Design review of a minibinder against a Spirochaetota nucleotidyltransferase

The target, a nucleotidyltransferase from unclassified Spirochaetota: MHRDFVEFVERLTKNKVDFMIIGGMALAFYGFPRYTGDLDLWIIPTLENAKKVFKTIEEFFETSLSADPEDFIKGKNMITLGEEPVQIQIHTFLDGVTEEEIWNTKKKSTFGSIDVFYIGKDTFIKNKKAVGRDQDLVDIKKIQE

The starting design, a 73-residue minibinder: MARIKRIRIFGFLIWPDDDGDLDARVVDDDDDDDNLVVISVEATENDNDRLVVVLRVRNRKDGRNRIFIRPLR

In silico complex, binder last:
């Protein structure tokens, strides 16, 4: 687990961001690890939450950003931080599932020593079915076994 | 901004133009460049005198925005 991932998750938690882990790290949480170069996160796309996310990013990089949190949450958007092999991707939506469904089915667990939420299993499967890439279909078969 | 020459970030090429402002474009020369709009590219110094590049891109076809943030050495 890369130190930068742990640090960013700690800062999000300190700043009371509503978020959860998705993607390859969530697949590993459900017992099917495969290599991923990213930490993928989903956030509740409210202005209040987005402001906290940008505050966290500014603290993490120790700089001020001329970003408009409202523009980030108006649409289906993503922020990519850093570069390979340490990339953090922050999503405001997931195909095939609603915000309510995502948040209400979350699973509490840990990332390192930090209490976090992960995408719920059924919600994860729905999202992967809607995206439908070859790897997503492979992942679905593994999770459903 | 004077310390940036020419860099590649996230599939984009970024360079200072003749006026010293940053400019950016997609590295891939495919026809889909017509749908990508670079909203802004800027560099700021962080508290440790390192440059942080912020690139904002919009795809006009699907309306999605991407924000790329990367510190330089």
């Amino acid at each position: 687990m890369h130190r930068d991932f742990v640090e960013f998750v700690e800062r999000l938690t300190k700043n009371k961001v509503d978020f959860m882990i998705i993607g390859g790290m969530a697949l590993a949480f459900y017992g099917f690890p495969r290599y991923t170069g990213d930490l993928d996160l989903w956030i509740i796309p409210t202005l209040e939450n987005a402001k906290k996310v940008f505050k966290t990013i500014e603290e993490f990089f120790e700089t001020s950003l001329s970003a408009d949190p409202e523009d980030f949450i108006k649409g289906k958007n993503m922020i990519t931080l850093g570069e390979e092999p340490v990339q953090i991707q922050i999503h405001t939506f997931l195909d095939g599932v609603t915000e309510e469904e995502i948040w209400n089915t979350k699973k509490k667990s840990t990332f390192g020593s930090i209490d976090v939420f992960y995408i719920g299993k059924d919600t994860f499967i729905k999202n992967k079915k809607a995206v439908g890439r070859d790897q997503d279909l492979v992942d679905i078969k593994k999770i459903q076994e | 901004m004077a310390r940036i020459k020419r860099i590649r970030i996230f599939g984009f090429l970024i360079w200072p133009d003749d006026d010293g402002d940053l400019d950016a474009r997609v590295v891939d020369d495919d026809d889909d460049d017509d749908n990508l709009v670079v909203i802004s590219v800027e560099a700021t110094e962080n508290d440790n005198d390192r440059l942080v590049v912020v690139l904002r891109v919009r795809n006009r076809k699907d309306g999605r925005n991407r924000i790329f943030i990367r510190p330089l050495r």

The site centred on a target strand running from Lys76 to Leu81, with which the binder's sixth strand paired through backbone hydrogen bonds. Next to it, the binder's fourth and fifth strands and the loop between them met the target stretch from Phe61 to Ser66. All structures and binding effects here were computed rather than measured, and may be mistaken. Each variant was made from the baseline, meaning the best design up to that point.

1. Under V52Y and R70H, the predicted affinity fell sharply. In the baseline, Val52 on the binder's fifth strand rested against target Thr63, and Arg70 on the sixth formed a salt bridge with target Glu83. The variant could not be placed reliably on the target. Tyrosine may have crowded the interface, and the shorter, mostly neutral histidine may have given up the charge pair. Neither swap was kept.

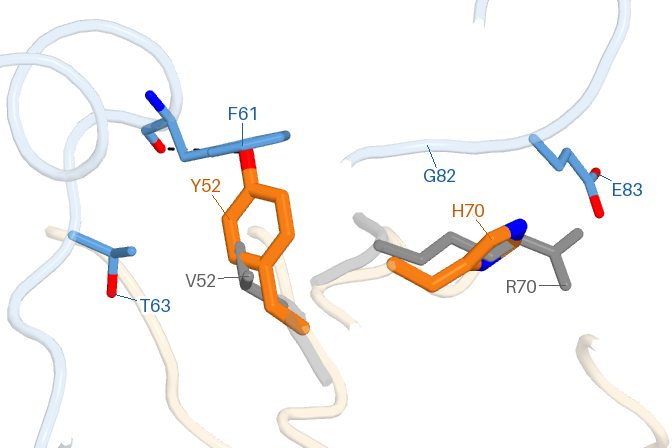
R70H and V52Y near target Phe61, Thr63, Gly82 and Glu83, with old side chains gray, new ones orange and target residues blue. In every panel, a dashed line is a polar contact in that particular model; the text goes by what most predictions agree on, which may be fewer bonds.

2. With F10Q and D47K, both in binder loops, modelled binding came out stronger than for the baseline. Phe10 had lain against target Thr80 and Gly82, whereas Gln10 only grazed target Gln87. Lys47 kept the backbone hydrogen bond to target Glu62 while removing a negative charge from beside that glutamate. This relief plausibly outweighed the hydrogen bonds lost elsewhere, though neither swap was tested alone. Both were carried forward.

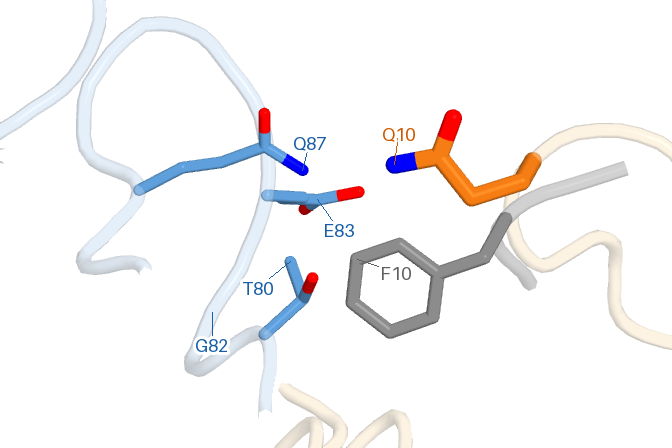
F10Q beside target Thr80, Gly82, Glu83 and Gln87.

3. For this binder, V52S and R70Y were predicted to hinder binding severely. No dependable model of the complex emerged, so the new contacts were unknown. Serine offered less nonpolar surface than valine to target Thr63, and tyrosine had no positive charge for target Glu83. Either loss could have been responsible, and the baseline stood.

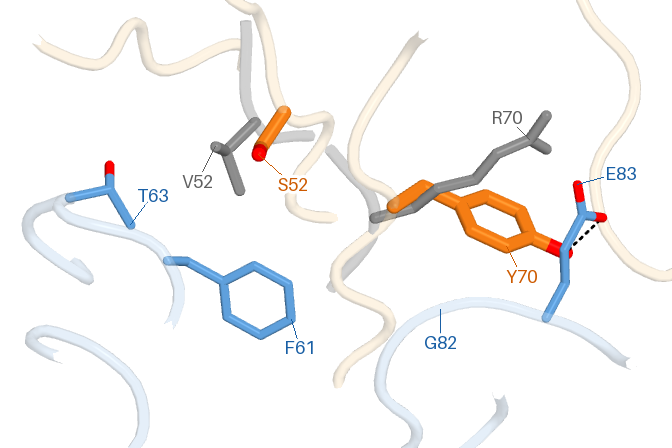
R70Y and V52S with target Phe61, Thr63, Gly82 and Glu83.

4. With E42R and R64I, the modelled complex seemed more tightly bound. Arg64, on the binder's sixth strand, had formed a salt bridge with target Asp95 but also sat near the positive target Lys76. Ile64 traded both charge interactions for packing against target Lys76, Met78 and Phe93, a surface that appeared to suit a nonpolar side chain. On the fourth strand, Arg42 made fuller contact with target Ser66 than Glu42 had. Both swaps entered the baseline, their separate contributions unresolved.

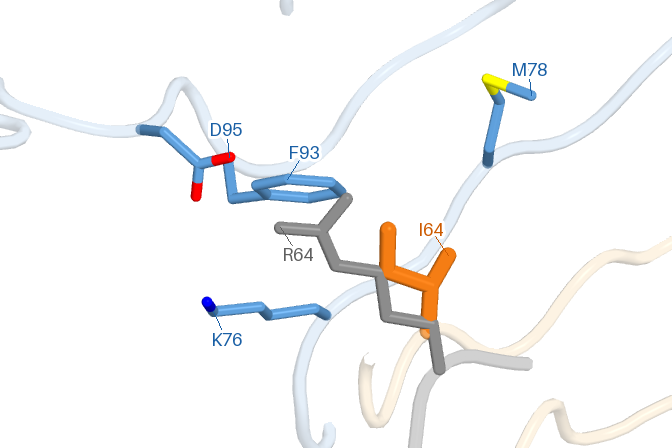
R64I among target Lys76, Met78, Phe93 and Asp95.

5. Predicted binding with N65Q and P71W, both on the sixth strand, held about level. Gln65 preserved the asparagine's backbone pairing and its hydrogen bond to target Asn77, and also reached target Asp71. Trp71 touched target Phe60 as well as the Phe61 that proline had met. Other contacts shifted, with binder Arg56 no longer lying against target Asp71, so gains and losses may have cancelled. The swaps were not adopted.

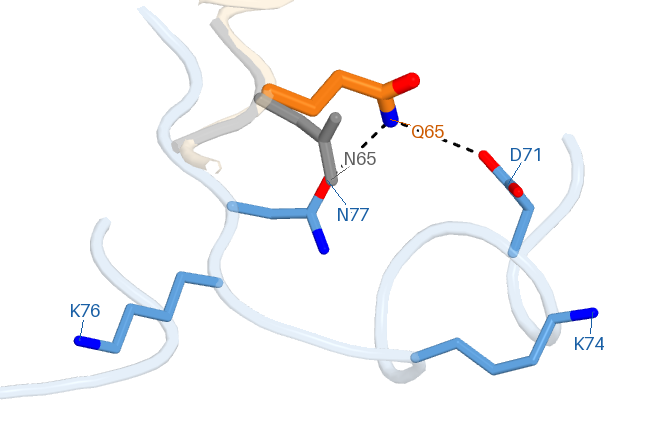
N65Q near target Asp71, Lys74, Lys76 and Asn77.

6. With D34E and R42D applied, computed binding was roughly maintained, and the baseline stayed. Binder loop position 34 had no lasting contact with the target in either form, and Asp42 only skimmed target Ser66, where arginine had packed. Tolerance of this charge reversal suggested that position 42 mattered little, and that the gain in variant 4 owed more to R64I.

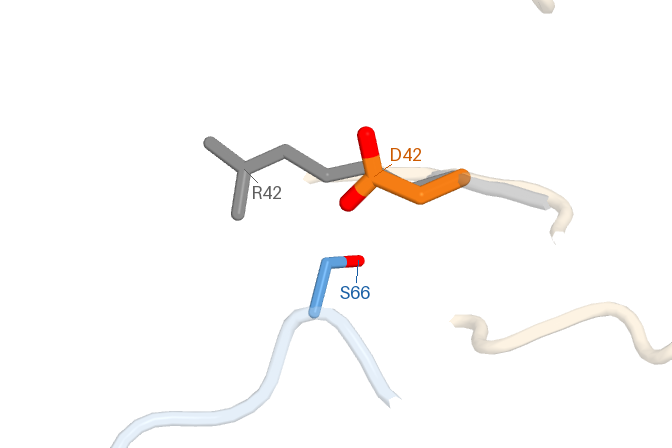
R42D next to target Ser66.

7. Under I67S and F68N, the predicted affinity dropped steeply. Both positions lay in the middle of the binder's pairing strand, where Ile67 packed against target Phe72 and Ile79, and Phe68 covered target Thr80. The variant had no trustworthy bound arrangement. Small polar side chains probably removed hydrophobic packing and made the strand itself less favorable, and both swaps were dropped.

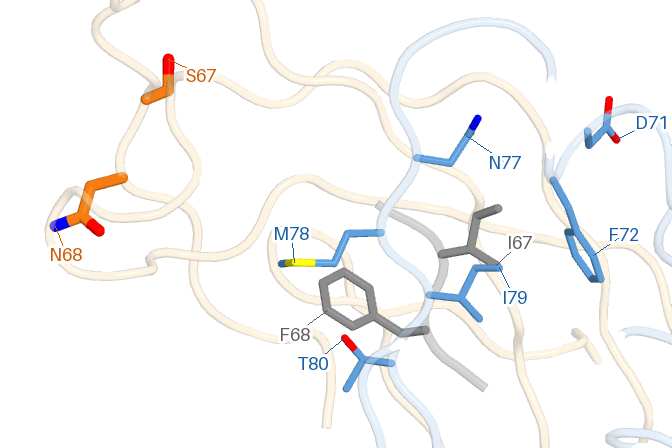
I67S and F68N laid onto the baseline's pose, with target Asp71, Phe72, Asn77, Met78, Ile79 and Thr80.

8. With T44S, modelled binding came out about equal to the baseline. On the binder's fourth strand, serine retained the threonine's hydrogen bonds to target Thr63 and the backbone of target Ser64, but gave up its packing against target Ser64 and Leu65. The methyl group therefore seemed to contribute little. Thr44 remained in place.

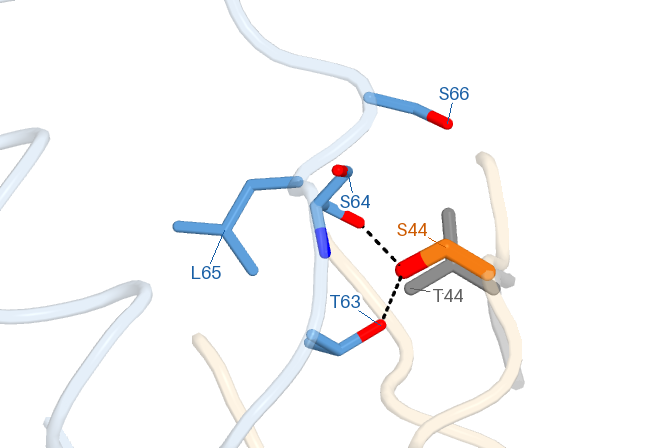
T44S along target Thr63, Ser64, Leu65 and Ser66.

9. For this binder, R56Y and R70L hindered predicted binding. Arg56 on the fifth strand had formed a salt bridge with target Asp71, as Arg70 had with target Glu83. Tyr56 merely brushed target Ala67, and Leu70 settled against target Gly82. Leaving those acidic residues without their partners was a likely cost, though the share of each swap was unclear. Neither was retained.

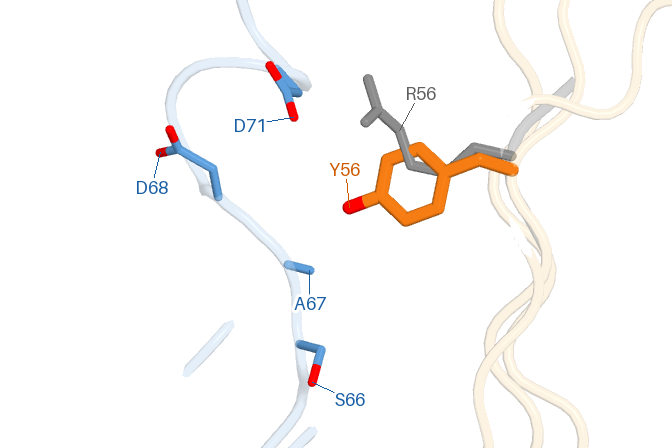
R56Y near target Ser66, Ala67, Asp68 and Asp71.

10. With K47M and I69A, the computed complex seemed more loosely bound. Binder Ile69 had reached into a hydrophobic patch formed by target Ile57, Phe61, Leu65, Ile79 and Leu81. Alanine kept the strand's backbone hydrogen bonds but, of that patch, touched only Phe61. Met47 made a backbone hydrogen bond with target Glu62, so the underfilled patch looked the likelier cause. The baseline was unchanged.

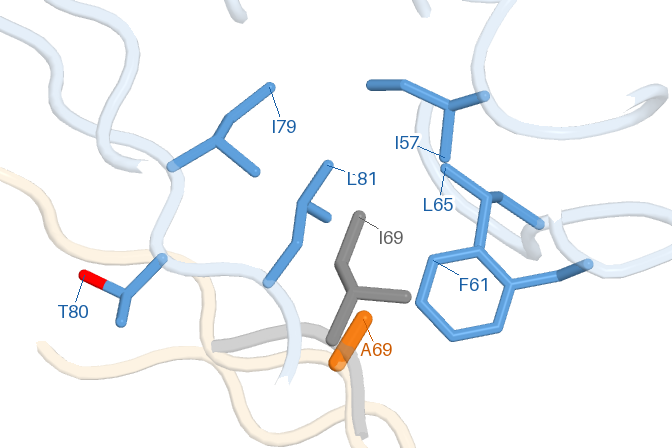
I69A facing target Ile57, Phe61, Leu65, Ile79, Thr80 and Leu81.

11. Predicted binding with R70K and P71E improved. Lys70 preserved the salt bridge to target Glu83, and Glu71 lay against target Phe61 as proline had. The new contacts came from binder Gln10, which gained hydrogen bonds with target Gly82 and Glu83, while the fourth strand lost some contact. Replacing the rigid proline or trimming the arginine may have let this end of the interface settle differently. Both swaps were carried forward.

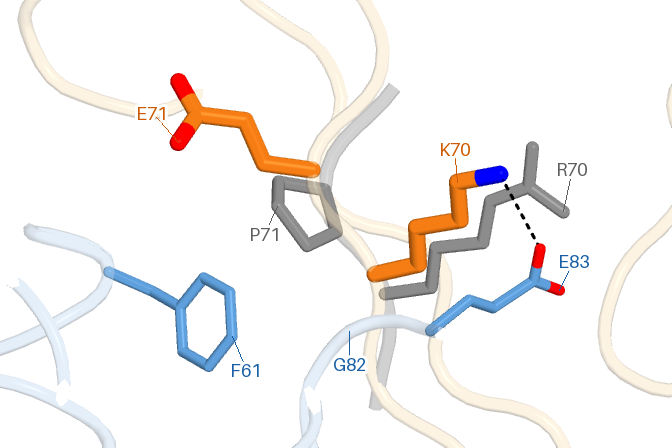
R70K and P71E beside target Phe61, Gly82 and Glu83.

12. With R56A and E71D applied, binding to the target was expected to be reduced. Ala56 lost the arginine's salt bridge to target Asp71. Asp71 of the binder still met target Phe61, but binder Gln10 lost its hydrogen bonds to target Gly82 and Gln87. The missing charge pair, the shorter side chain at binder position 71, or both could have accounted for the decline. The swaps were set aside.

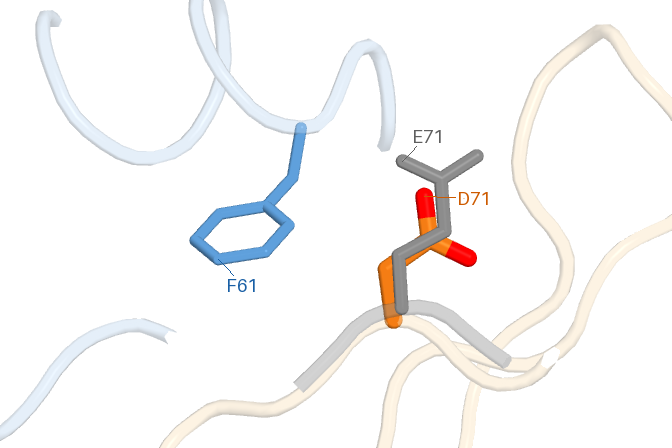
E71D next to target Phe61.

13. Under I69Y and K70Y, the modelled affinity moved downward. Tyr69 maintained the backbone pairing and contacted target Ile57, Phe61, Ile79 and Leu81, so the patch could apparently accommodate a ring. Tyr70 lay against target Gly82 and Glu83 without the lysine's salt bridge, and binder Gln10 and Thr44 lost hydrogen bonds. The added aromatic packing seemingly did not repay those polar losses, and the baseline stood.

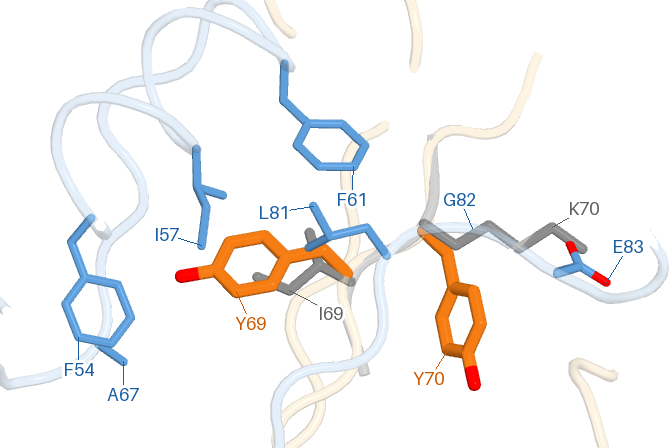
I69Y and K70Y among target Phe54, Ile57, Phe61, Leu81, Gly82 and Glu83.

14. With R42Y and I69R, predicted binding came out far weaker than for the baseline. Binder Arg42 had hardly reached target Ser66, whereas Ile69 had packed against target Phe61 and Leu81. The variant's position on the target was too uncertain to read contacts from. Since position 42 had tolerated either charge, placing arginine in the hydrophobic patch was the more probable cause. Neither swap was kept.

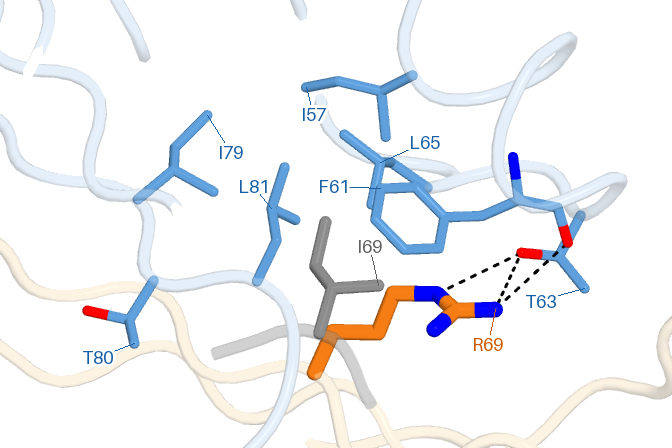
I69R with target Ile57, Phe61, Leu65, Ile79 and Leu81.

15. For this binder, N65M and F68K were computed to hinder binding greatly. Met65 kept the backbone pairing with target Lys76 and Met78, but only leaned on target Asn77, where asparagine had made a hydrogen bond. Lys68 gave up most of the phenylalanine's contact with target Thr80, and the salt bridge from binder Arg56 to target Asp71 disappeared. Together with variant 7, this pointed toward Phe68 without isolating it. The swaps were discarded.

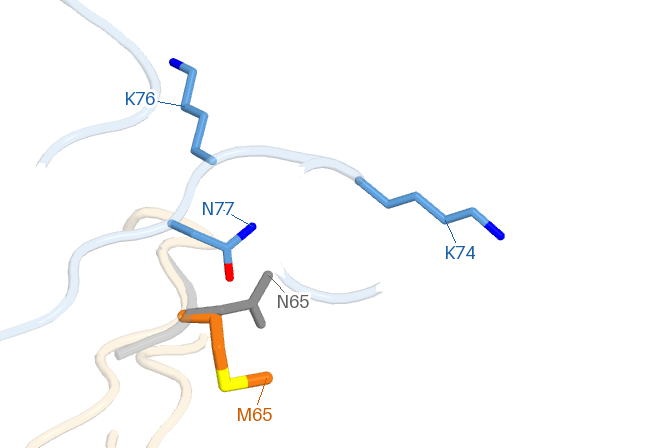
N65M near target Lys74, Lys76 and Asn77.

16. With V26P, the predicted complex seemed more tightly bound, and the swap was kept. Position 26, on the binder's third strand, made no persistent target contact as either valine or proline. The only gain was renewed packing of binder Asn46 against target Thr63. An indirect effect on the binder's shape was possible, but the contacts did not explain the result.

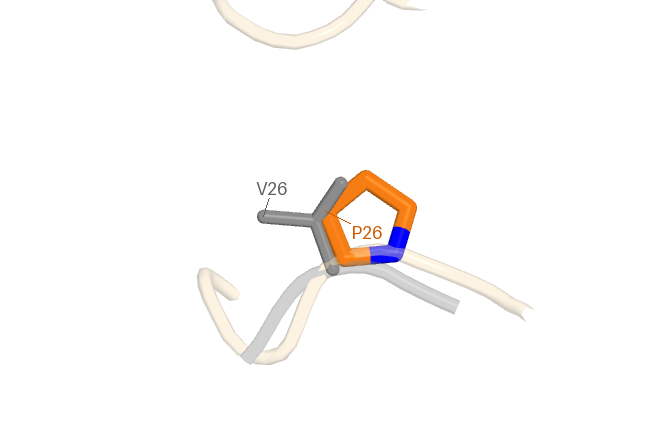
V26P in the binder, with no target residue close enough to be drawn.

The best design was variant 16, which carried F10Q, V26P, E42R, D47K, R64I, R70K and P71E. It was predicted to bind far better than the starting design, and its interface was modelled with confidence.

Its sequence: MARIKRIRIQGFLIWPDDDGDLDARPVDDDDDDDNLVVISVRATENKNDRLVVVLRVRNRKDGINRIFIKELR

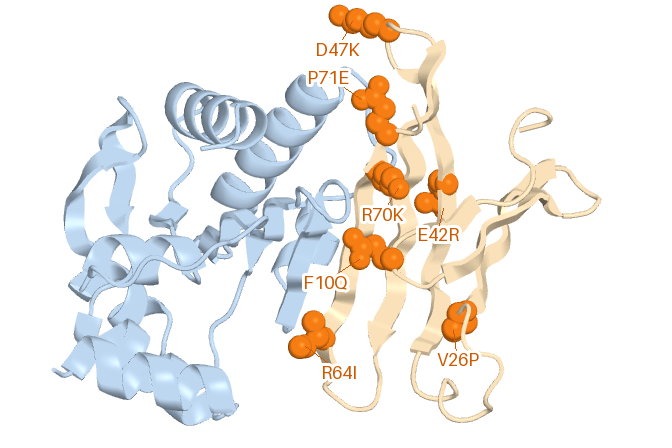
The whole final complex, with the target pale blue, the binder pale orange and side chains that differ from the start as orange spheres.

Overall, the predictions favored a binder strand paired with the target backbone from Lys76 to Gly82 and lined with nonpolar side chains: Ile64 toward target Lys76 and Phe93, Ile67 toward target Phe72 and Ile79, Phe68 over target Thr80, and Ile69 against target Phe61 and Leu81. Around this core they favored charges matched to the target's acids, with Arg56 facing target Asp71, lysine or arginine at position 70 facing target Glu83, and no negative charge at position 47 beside target Glu62. Binder Gln10, an amide at 65 and a hydroxyl at 44 supplied hydrogen bonds, and Pro26 helped from outside the interface. Binder positions 34 and 42 appeared tolerant.

The choices to avoid in the binder, mostly inferred from paired swaps, were polar residues at 67 and 68, a very small or charged residue at 69, and loss of the positive charge at 56 or 70. Val52 was also the safer choice, although it was only ever replaced together with Arg70.